Reshaping a nanobody against an LprI family protein

The target is a lysozyme inhibitor LprI family protein from Agrobacterium cavarae, or possibly one domain of it. The site is a largely hydrophobic surface formed by helices and the loop at the end of the chain.

Target sequence: MQFRKHALALFIVCASYSHGSPVGAASFDCSKADLAADEKTICENRALNDQDVKMATTFDILTQLMAMGSRDALKTEQSEWLKRRQTCEADVACLTKAYDERMVKLGEAFQSINRPL

Starting nanobody (VHH): QVQLVESGGGLVQAGGSLRLSCAASRRTSSIYIMAWFRQAPGKEREFVAKILWIVGITTYGDSVKGRFTISRDKGKNTVYLQMDSLKPEDTAVYYCAAKVPTRIRGGLGFIIYWGQGTQVTVSS

Modelled complex:
Amino acid sequence: MQFRKHALALFIVCASYSHGSPVGAASFDCSKADLAADEKTICENRALNDQDVKMATTFDILTQLMAMGSRDALKTEQSEWLKRRQTCEADVACLTKAYDERMVKLGEAFQSINRPL
Amino acid sequence: QVQLVESGGGLVQAGGSLRLSCAASRRTSSIYIMAWFRQAPGKEREFVAKILWIVGITTYGDSVKGRFTISRDKGKNTVYLQMDSLKPEDTAVYYCAAKVPTRIRGGLGFIIYWGQGTQVTVSS
């Protein structure tokens, strides 16, 4: 090969990004150089980082508990929420509110999928 | 295999409180959900409360919301049910349940384990 195979594979020494799930179980890699403003703020604020870990852990478990259609809807909602979180940029209060609101929605999802157990 | 052992049941006067415990005999931390159910004589088993084990998110049945609190101690593999403002209608056998992921062909499945139950009697 071929450019396609080696474009990243060989110089993935570059792929030292290869921390699948990096640090502190955040939902994104805090060691990246090109973090968006919201991501950088979350990485630098312990309380926000803790909220992100809780949110991401909750989301992951719920996707494993759900049937395919509900799982796809939850994933779509997550993507839309992430876009809204991004608009907070570096505003800690905005980010805190975003996580609080997302946790309410994830709690509602939990209520809905295990009735009865 | 998970064994669940309930304790803390008994007789209490209306308006009183009890705390139930359910210890899981599991060496692994794979439990996804712990829950309480109850069954009164002549009635179907009723959902009481559940907790998403690792993160601590809780949900309650409508008849106990605001009066009962589910909590857990991950270090002891134990779930609790704090029952306050008890009513005669809360009289039932209370069951602990655990929902545990298991590997199956083609992906992820679940097994539900049940405890033997503990009697709660609320007198007028």
């Amino acid at each position: 090969m071929q450019f396609r195979k080696h474009a990243l594979a060989l110089f993935i020494v570059c792929a030292s990004y290869s921390h699948g799930s990096p640090v502190g179980a955040a939902s994104f890699d805090c060691s990246k150089a090109d973090l968006a403003a919201d991501e950088k703020t979350i990485c630098e604020n312990r309380a926000l980082n803790d909220q992100d870990v809780k949110m991401a852990t909750t989301f992951d478990i719920l996707t494993q508990l759900m049937a395919m259609g509900s799982r796809d809807a939850l994933k779509t909602e997550q993507s839309e929420w992430l876009k809204r979180r991004q608009t907070c940029e570096a505003d800690v209060a905005c980010l805190t509110k975003a996580y609080d609101e997302r946790m309410v929605k994830l709690g509602e999802a939990f209520q809905s999928i295990n009735r009865p157990l | 295999q998970v064994q669940l052992v309930e304790s803390g049941g008994g007789l209490v006067q209306a308006g009183g409180s009890l705390r139930l415990s359910c210890a899981a005999s599991r060496r692994t931390s794979s439990i996804y959900i712990m829950a309480w159910f109850r069954q009164a004589p002549g009635k179907e088993r009723e959902f009481v409360a559940k907790i998403l084990w690792i993160v601590g998110i809780t949900t309650y049945g409508d008849s106990v919301k605001g009066r009962f609190t589910i909590s857990r101690d991950k270090g002891k593999n134990t779930v609790y049910l704090q029952m306050d403002s008890l009513k005669p209608e809360d009289t039932a056998v209370y069951y602990c349940a655990a929902k545990v992921p298991t590997r199956i062909r083609g992906g992820l499945g679940f097994i539900i384990y049940w405890g033997q139950g503990t009697q709660v009697t609320v007198s007028s």

Residues are numbered sequentially along each chain, not by an antibody scheme. Every complex described here is a computed model, and every outcome a prediction rather than a measurement.

In the starting design, CDR1 lies against target Ile61, Gln64 and Leu65, CDR2 spans target residues including Thr58, Met103 and Phe110, and CDR3 reaches target Gln64, Leu65 and Leu117. Each variant is made from, and compared with, the best design so far, called the template.

Leu52Val, in CDR2, ranks far lower. Binder Leu52 rests against target Phe110, and with valine the complex cannot be modeled reliably. The shorter side chain may fail to reach the aromatic ring.

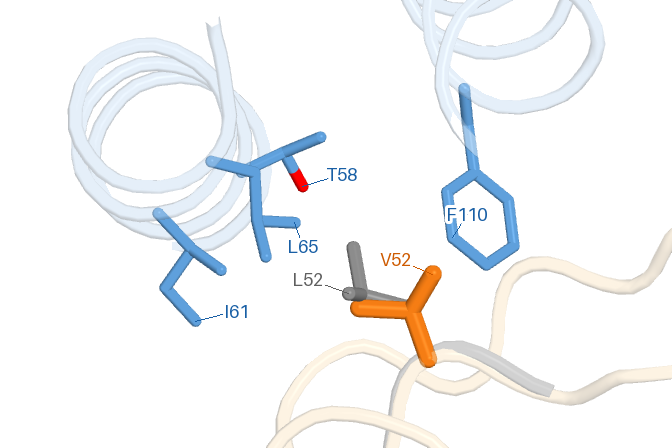
Leu52Val overlaid on the template's pose, with the old side chain gray, the new one orange, and target Thr58, Ile61, Leu65 and Phe110 blue. These views use one predicted model apiece and draw its polar contacts as dashes; the discussion ignores those that don't recur across predictions.

Leu108Tyr, in CDR3, is predicted to be strongly deleterious. The leucine lies against target Gln64, while the tyrosine variant has no dependable placement. A bulky ring may be hard to accommodate here.

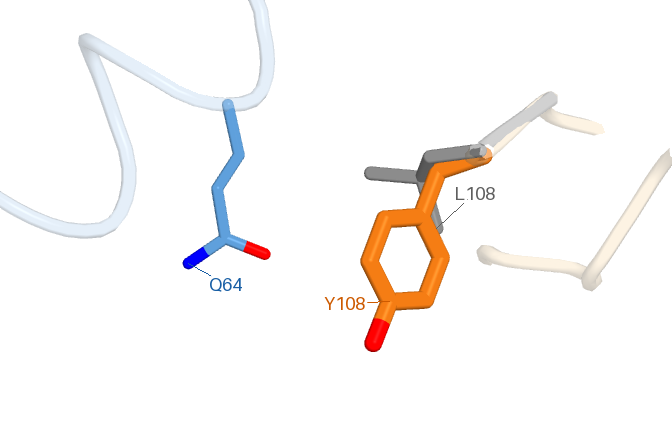
Leu108Tyr overlaid on the template's pose, beside target Gln64.

With Lys50Thr in CDR2, predicted affinity falls sharply. The lysine contacts target Phe110, plausibly through its long hydrocarbon stem. Threonine lacks both that reach and the charge, which may be why no convincing complex emerges.

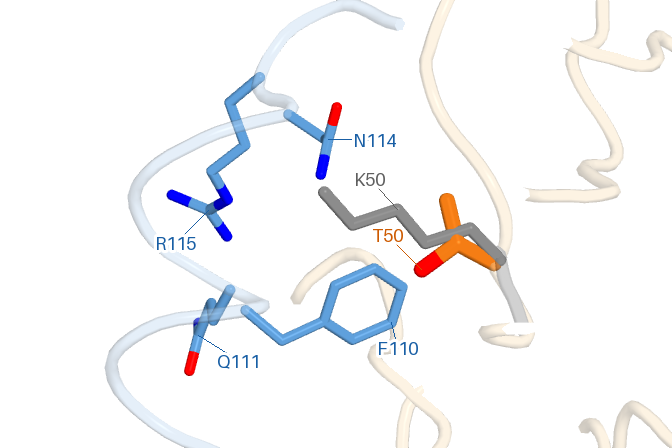
Lys50Thr overlaid on the template's pose, with target Phe110, Gln111, Asn114 and Arg115.

The CDR3 pair Leu108Asn and Gly109Glu outperforms the template in silico. Where leucine leaned on target Gln64, asparagine only grazes target Thr63, Gln64, Met66 and Arg71. Binder position 109 makes no lasting contact before or after. Polar side chains may suit this mostly polar edge, but the contacts do not explain the gain, and neither swap can be credited alone. Both enter the template.

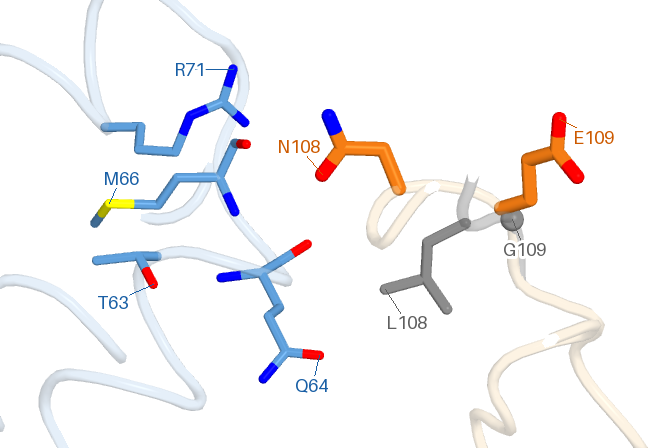
Leu108Asn and Gly109Glu, with target Thr63, Gln64, Met66 and Arg71.

Tyr32Ser, in CDR1, ranks lower. The tyrosine covers target Ile61, Gln64 and Leu65 and hydrogen bonds to that glutamine, whereas serine merely brushes Leu65. Keeping a hydroxyl is apparently not enough without the ring that carries it across the helix.

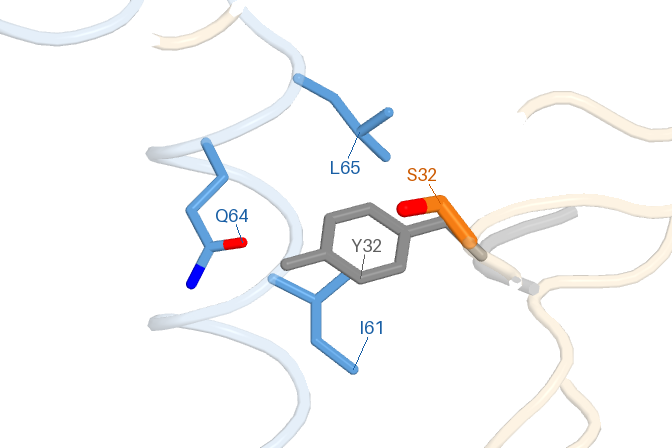
Tyr32Ser, with target Ile61, Gln64 and Leu65.

Ile33Gln, also in CDR1, is predicted to be severely damaging. The isoleucine sits among target Leu65, Phe110 and Leu117, and the variant cannot be placed with confidence. A polar amide would probably find few partners in this greasy cluster.

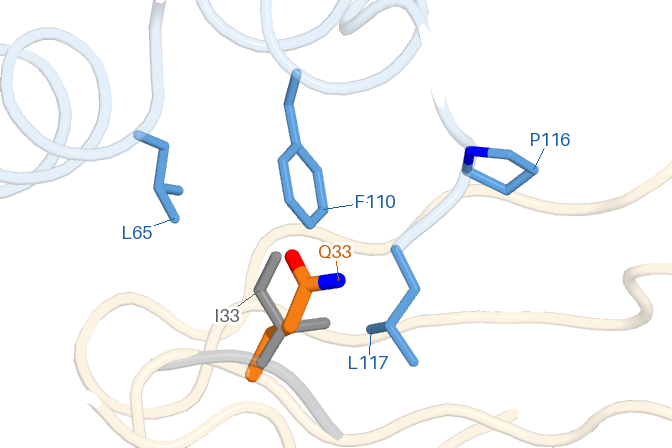
Ile33Gln overlaid on the template's pose, with target Leu65, Phe110, Pro116 and Leu117.

With Pro101Lys in CDR3, predicted affinity rises. Proline has no persistent contact, but lysine hydrogen bonds to target Gln64. Binder Asn108 also settles against that glutamine and bonds to its backbone, while binder Lys50 loses its packing against target Pro116. The gain may come from the long hydrogen bond donor, from freeing the loop of proline's constraint, or both. This variant becomes the template.

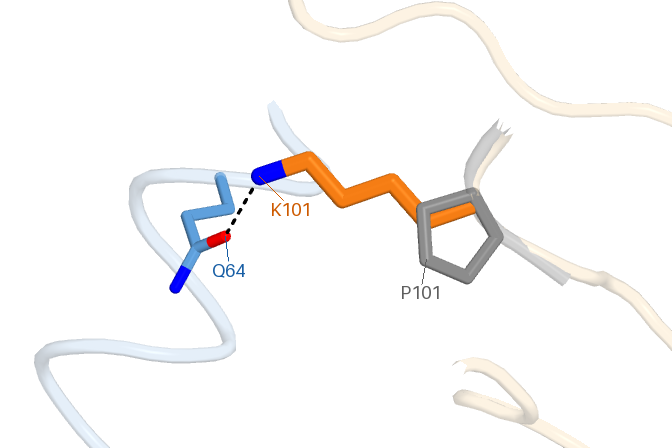
Pro101Lys, with target Gln64.

Gly107Ser, in CDR3, is predicted to be neutral. Neither residue engages the target consistently. The bond from binder Asn108 to the backbone of target Gln64 disappears at no evident cost, and the template keeps its glycine.

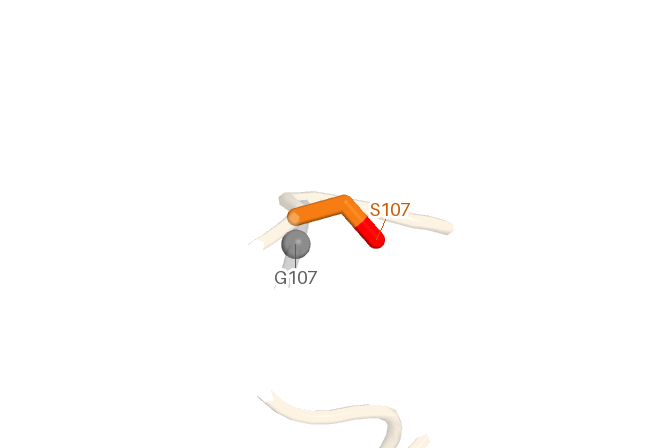
Gly107Ser, with no target residue near enough to draw.

Val55Asn, in CDR2, underperforms by a wide margin in silico. Valine presses against target Thr57, and asparagine leaves the binding arrangement uncertain. Since the two are similar in size, the loss of nonpolar character is a likely cause.

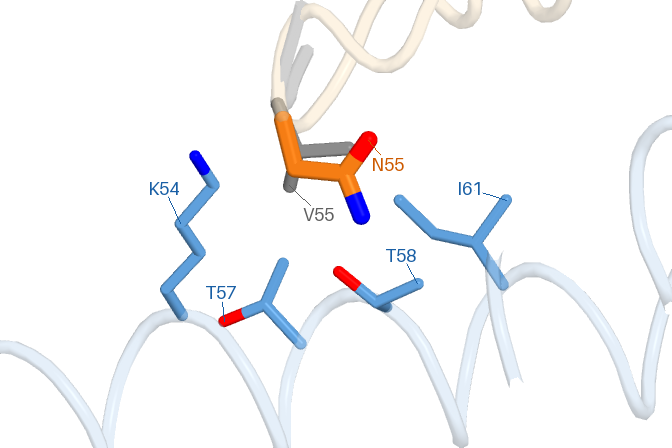
Val55Asn overlaid on the template's pose, with target Lys54, Thr57, Thr58 and Ile61.

Ile112Gln, in CDR3, is predicted to be tolerated, ranking about level with the template. Glutamine lies against target Leu117 as isoleucine does, suggesting that this contact need not be fully hydrophobic. Binder Asn108 loses its packing and backbone bond with target Gln64. The swap is not kept.

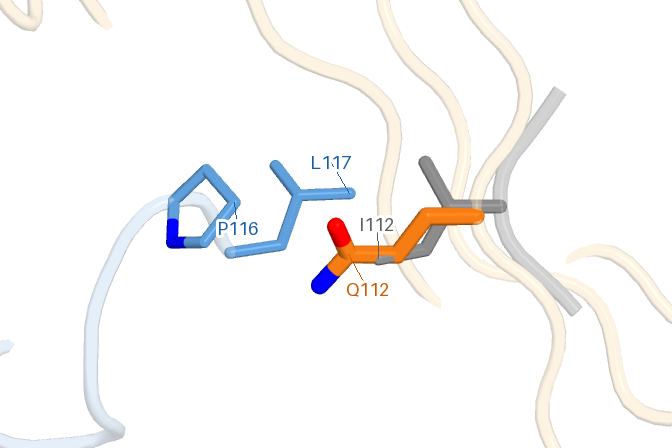
Ile112Gln, with target Pro116 and Leu117.

Combining Ile33Ala in CDR1 with Leu52Ile in CDR2 makes predicted affinity fall steeply. In the template, binder Ile33 meets target Leu65, Phe110 and Leu117, and binder Leu52 meets target Ile61 and Phe110. The variant yields no trustworthy complex. Alanine may leave a cavity and isoleucine may branch in an awkward place, but their effects cannot be separated.

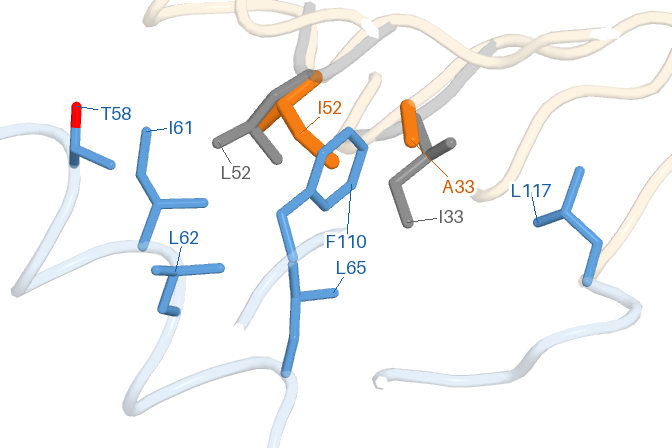
Ile33Ala and Leu52Ile overlaid on the template's pose, with target Thr58, Ile61, Leu62, Leu65, Phe110 and Leu117.

Tyr32Asn, in CDR1, ranks far lower. Asparagine retains contact with target Leu65 but gives up target Ile61 and Gln64, including the hydrogen bond. As with serine, a small polar group seems unable to replace the broad ring, though the contacts do not show why asparagine fares worse.

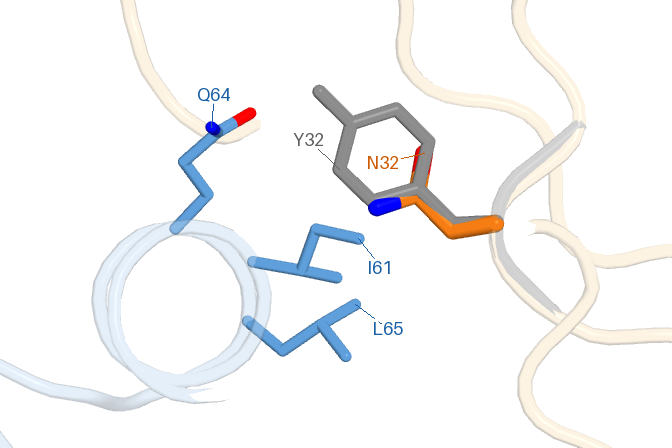
Tyr32Asn, with target Ile61, Gln64 and Leu65.

Ile51Met, in CDR2, leaves the ranking essentially unchanged. Either residue only skims target Phe110, so this side chain probably contributes little directly. Binder Leu52 gains contact with target Leu62, while binder Asn108 lets go of target Gln64. The template stays as it is.

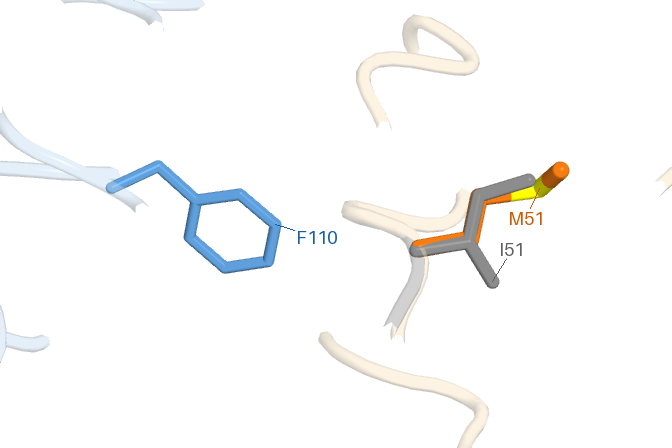
Ile51Met, with target Phe110.

Ile57Phe, in CDR2, is predicted to be beneficial. In the template, isoleucine touches target Thr58 and Met103. Phenylalanine keeps both and extends to target Leu106, Gly107 and Phe110, probably filling the space between the helices more completely, since glycine leaves room for a ring to lie close.

Nearby contacts shift too. Binder Lys50 moves its hydrogen bond from the backbone of target Phe110 to that of Arg115, and binder Val55 trades target Thr57 for Lys54. The backbone of binder Thr58 gains a bond to target Gln111, while binder Leu52 loses target Ile61. The swap is carried forward.

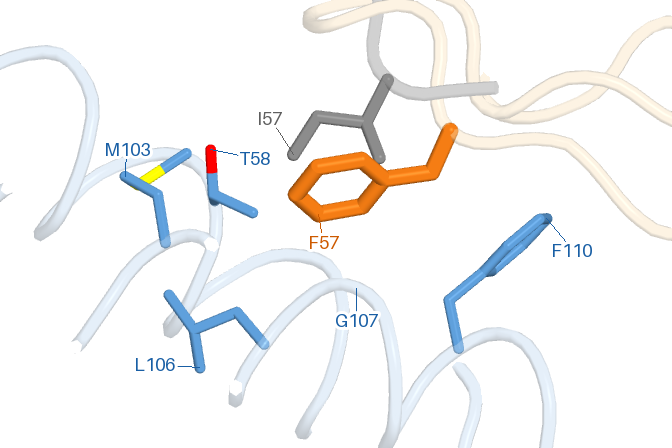
Ile57Phe, with target Thr58, Met103, Leu106, Gly107 and Phe110.

Leu52Pro, in CDR2, is predicted to be highly deleterious. Leucine's contact with target Phe110 gives way to a complex too uncertain to interpret. Like valine, proline has less reach than leucine, and it may also distort the backbone.

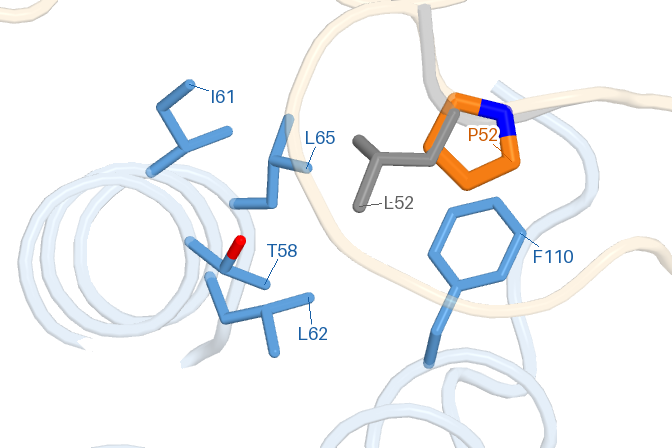
Leu52Pro overlaid on the template's pose, with target Thr58, Ile61, Leu62, Leu65 and Phe110.

Tyr32Phe in CDR1 together with Phe57Ile in CDR2 underperforms in silico. Binder Phe32 still covers target Ile61, Gln64 and Leu65 but cannot make the hydrogen bond. Binder Ile57 retreats to target Thr58 and Met103, and the neighboring shifts that came with phenylanine are reversed. Undoing a beneficial swap could account for the decline by itself, so the value of the tyrosine hydroxyl remains unsettled.

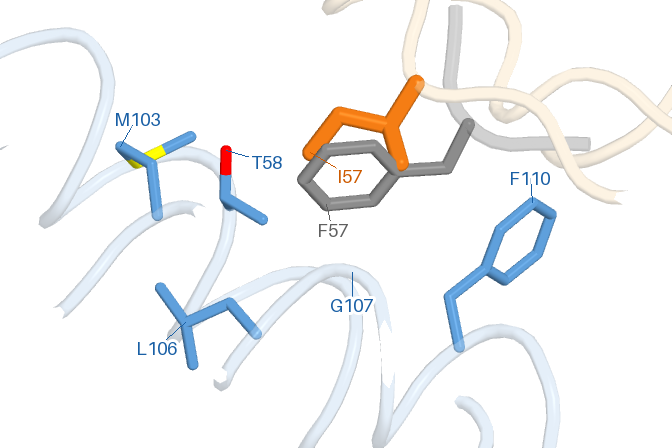
Phe57Ile, with target Thr58, Met103, Leu106, Gly107 and Phe110.

Thr58Lys, in the binder's CDR2, is predicted to be neutral. The hydrogen bond to target Gln111 survives, presumably because it comes from the binder's backbone, which either residue supplies. The template retains threonine.

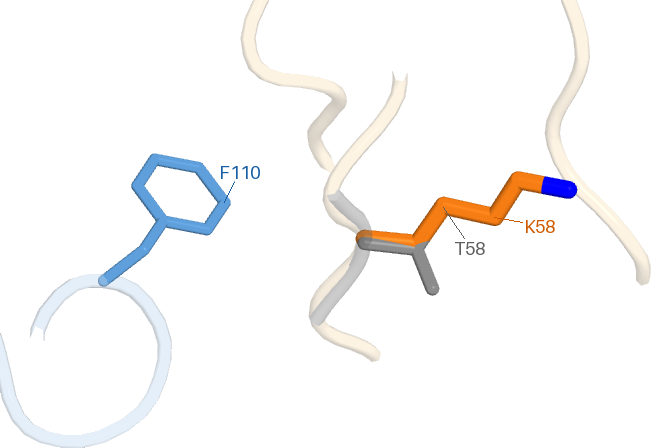
Binder swap Thr58Lys, with target Phe110.

The best design overall carries Ile57Phe, Pro101Lys, Leu108Asn and Gly109Glu. It ranks far higher than the starting nanobody, and its interface is modeled with confidence.

Final sequence: QVQLVESGGGLVQAGGSLRLSCAASRRTSSIYIMAWFRQAPGKEREFVAKILWIVGFTTYGDSVKGRFTISRDKGKNTVYLQMDSLKPEDTAVYYCAAKVKTRIRGGNEFIIYWGQGTQVTVSS

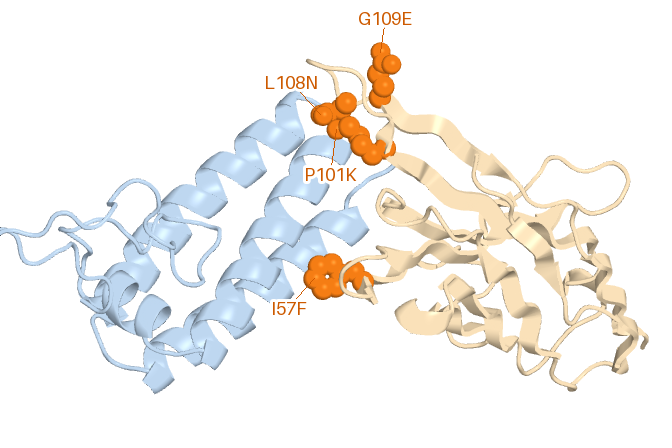
The final complex, with the target pale blue, the binder pale orange, and side chains that differ from the start as orange spheres.

Against this target, the predictions favor a closely fitted hydrophobic center. Binder Ile33 bridges target Leu65, Phe110 and Leu117, binder Leu52 and the long Lys50 flank target Phe110, and an aromatic ring at binder position 57 spreads from target Thr58 to Gly107 and Phe110. Nonpolar valine is preferred to asparagine at binder position 55. Binder framework residues Phe37, Phe47 and Trp114 cover target Pro116 and Leu117, although no swap tests them.

Around target Gln64, the predictions favor a large aromatic residue at binder position 32, a long hydrogen bond donor such as lysine at 101, and the polar pair Asn108 and Glu109. Binder positions 51, 58, 107 and 112 each accept the one alternative tried, without predicted gain. The changes to avoid in the binder are small polar residues at 32, polar amides at 33 or 55, shorter side chains at 50 or 52, and a bulky ring at 108.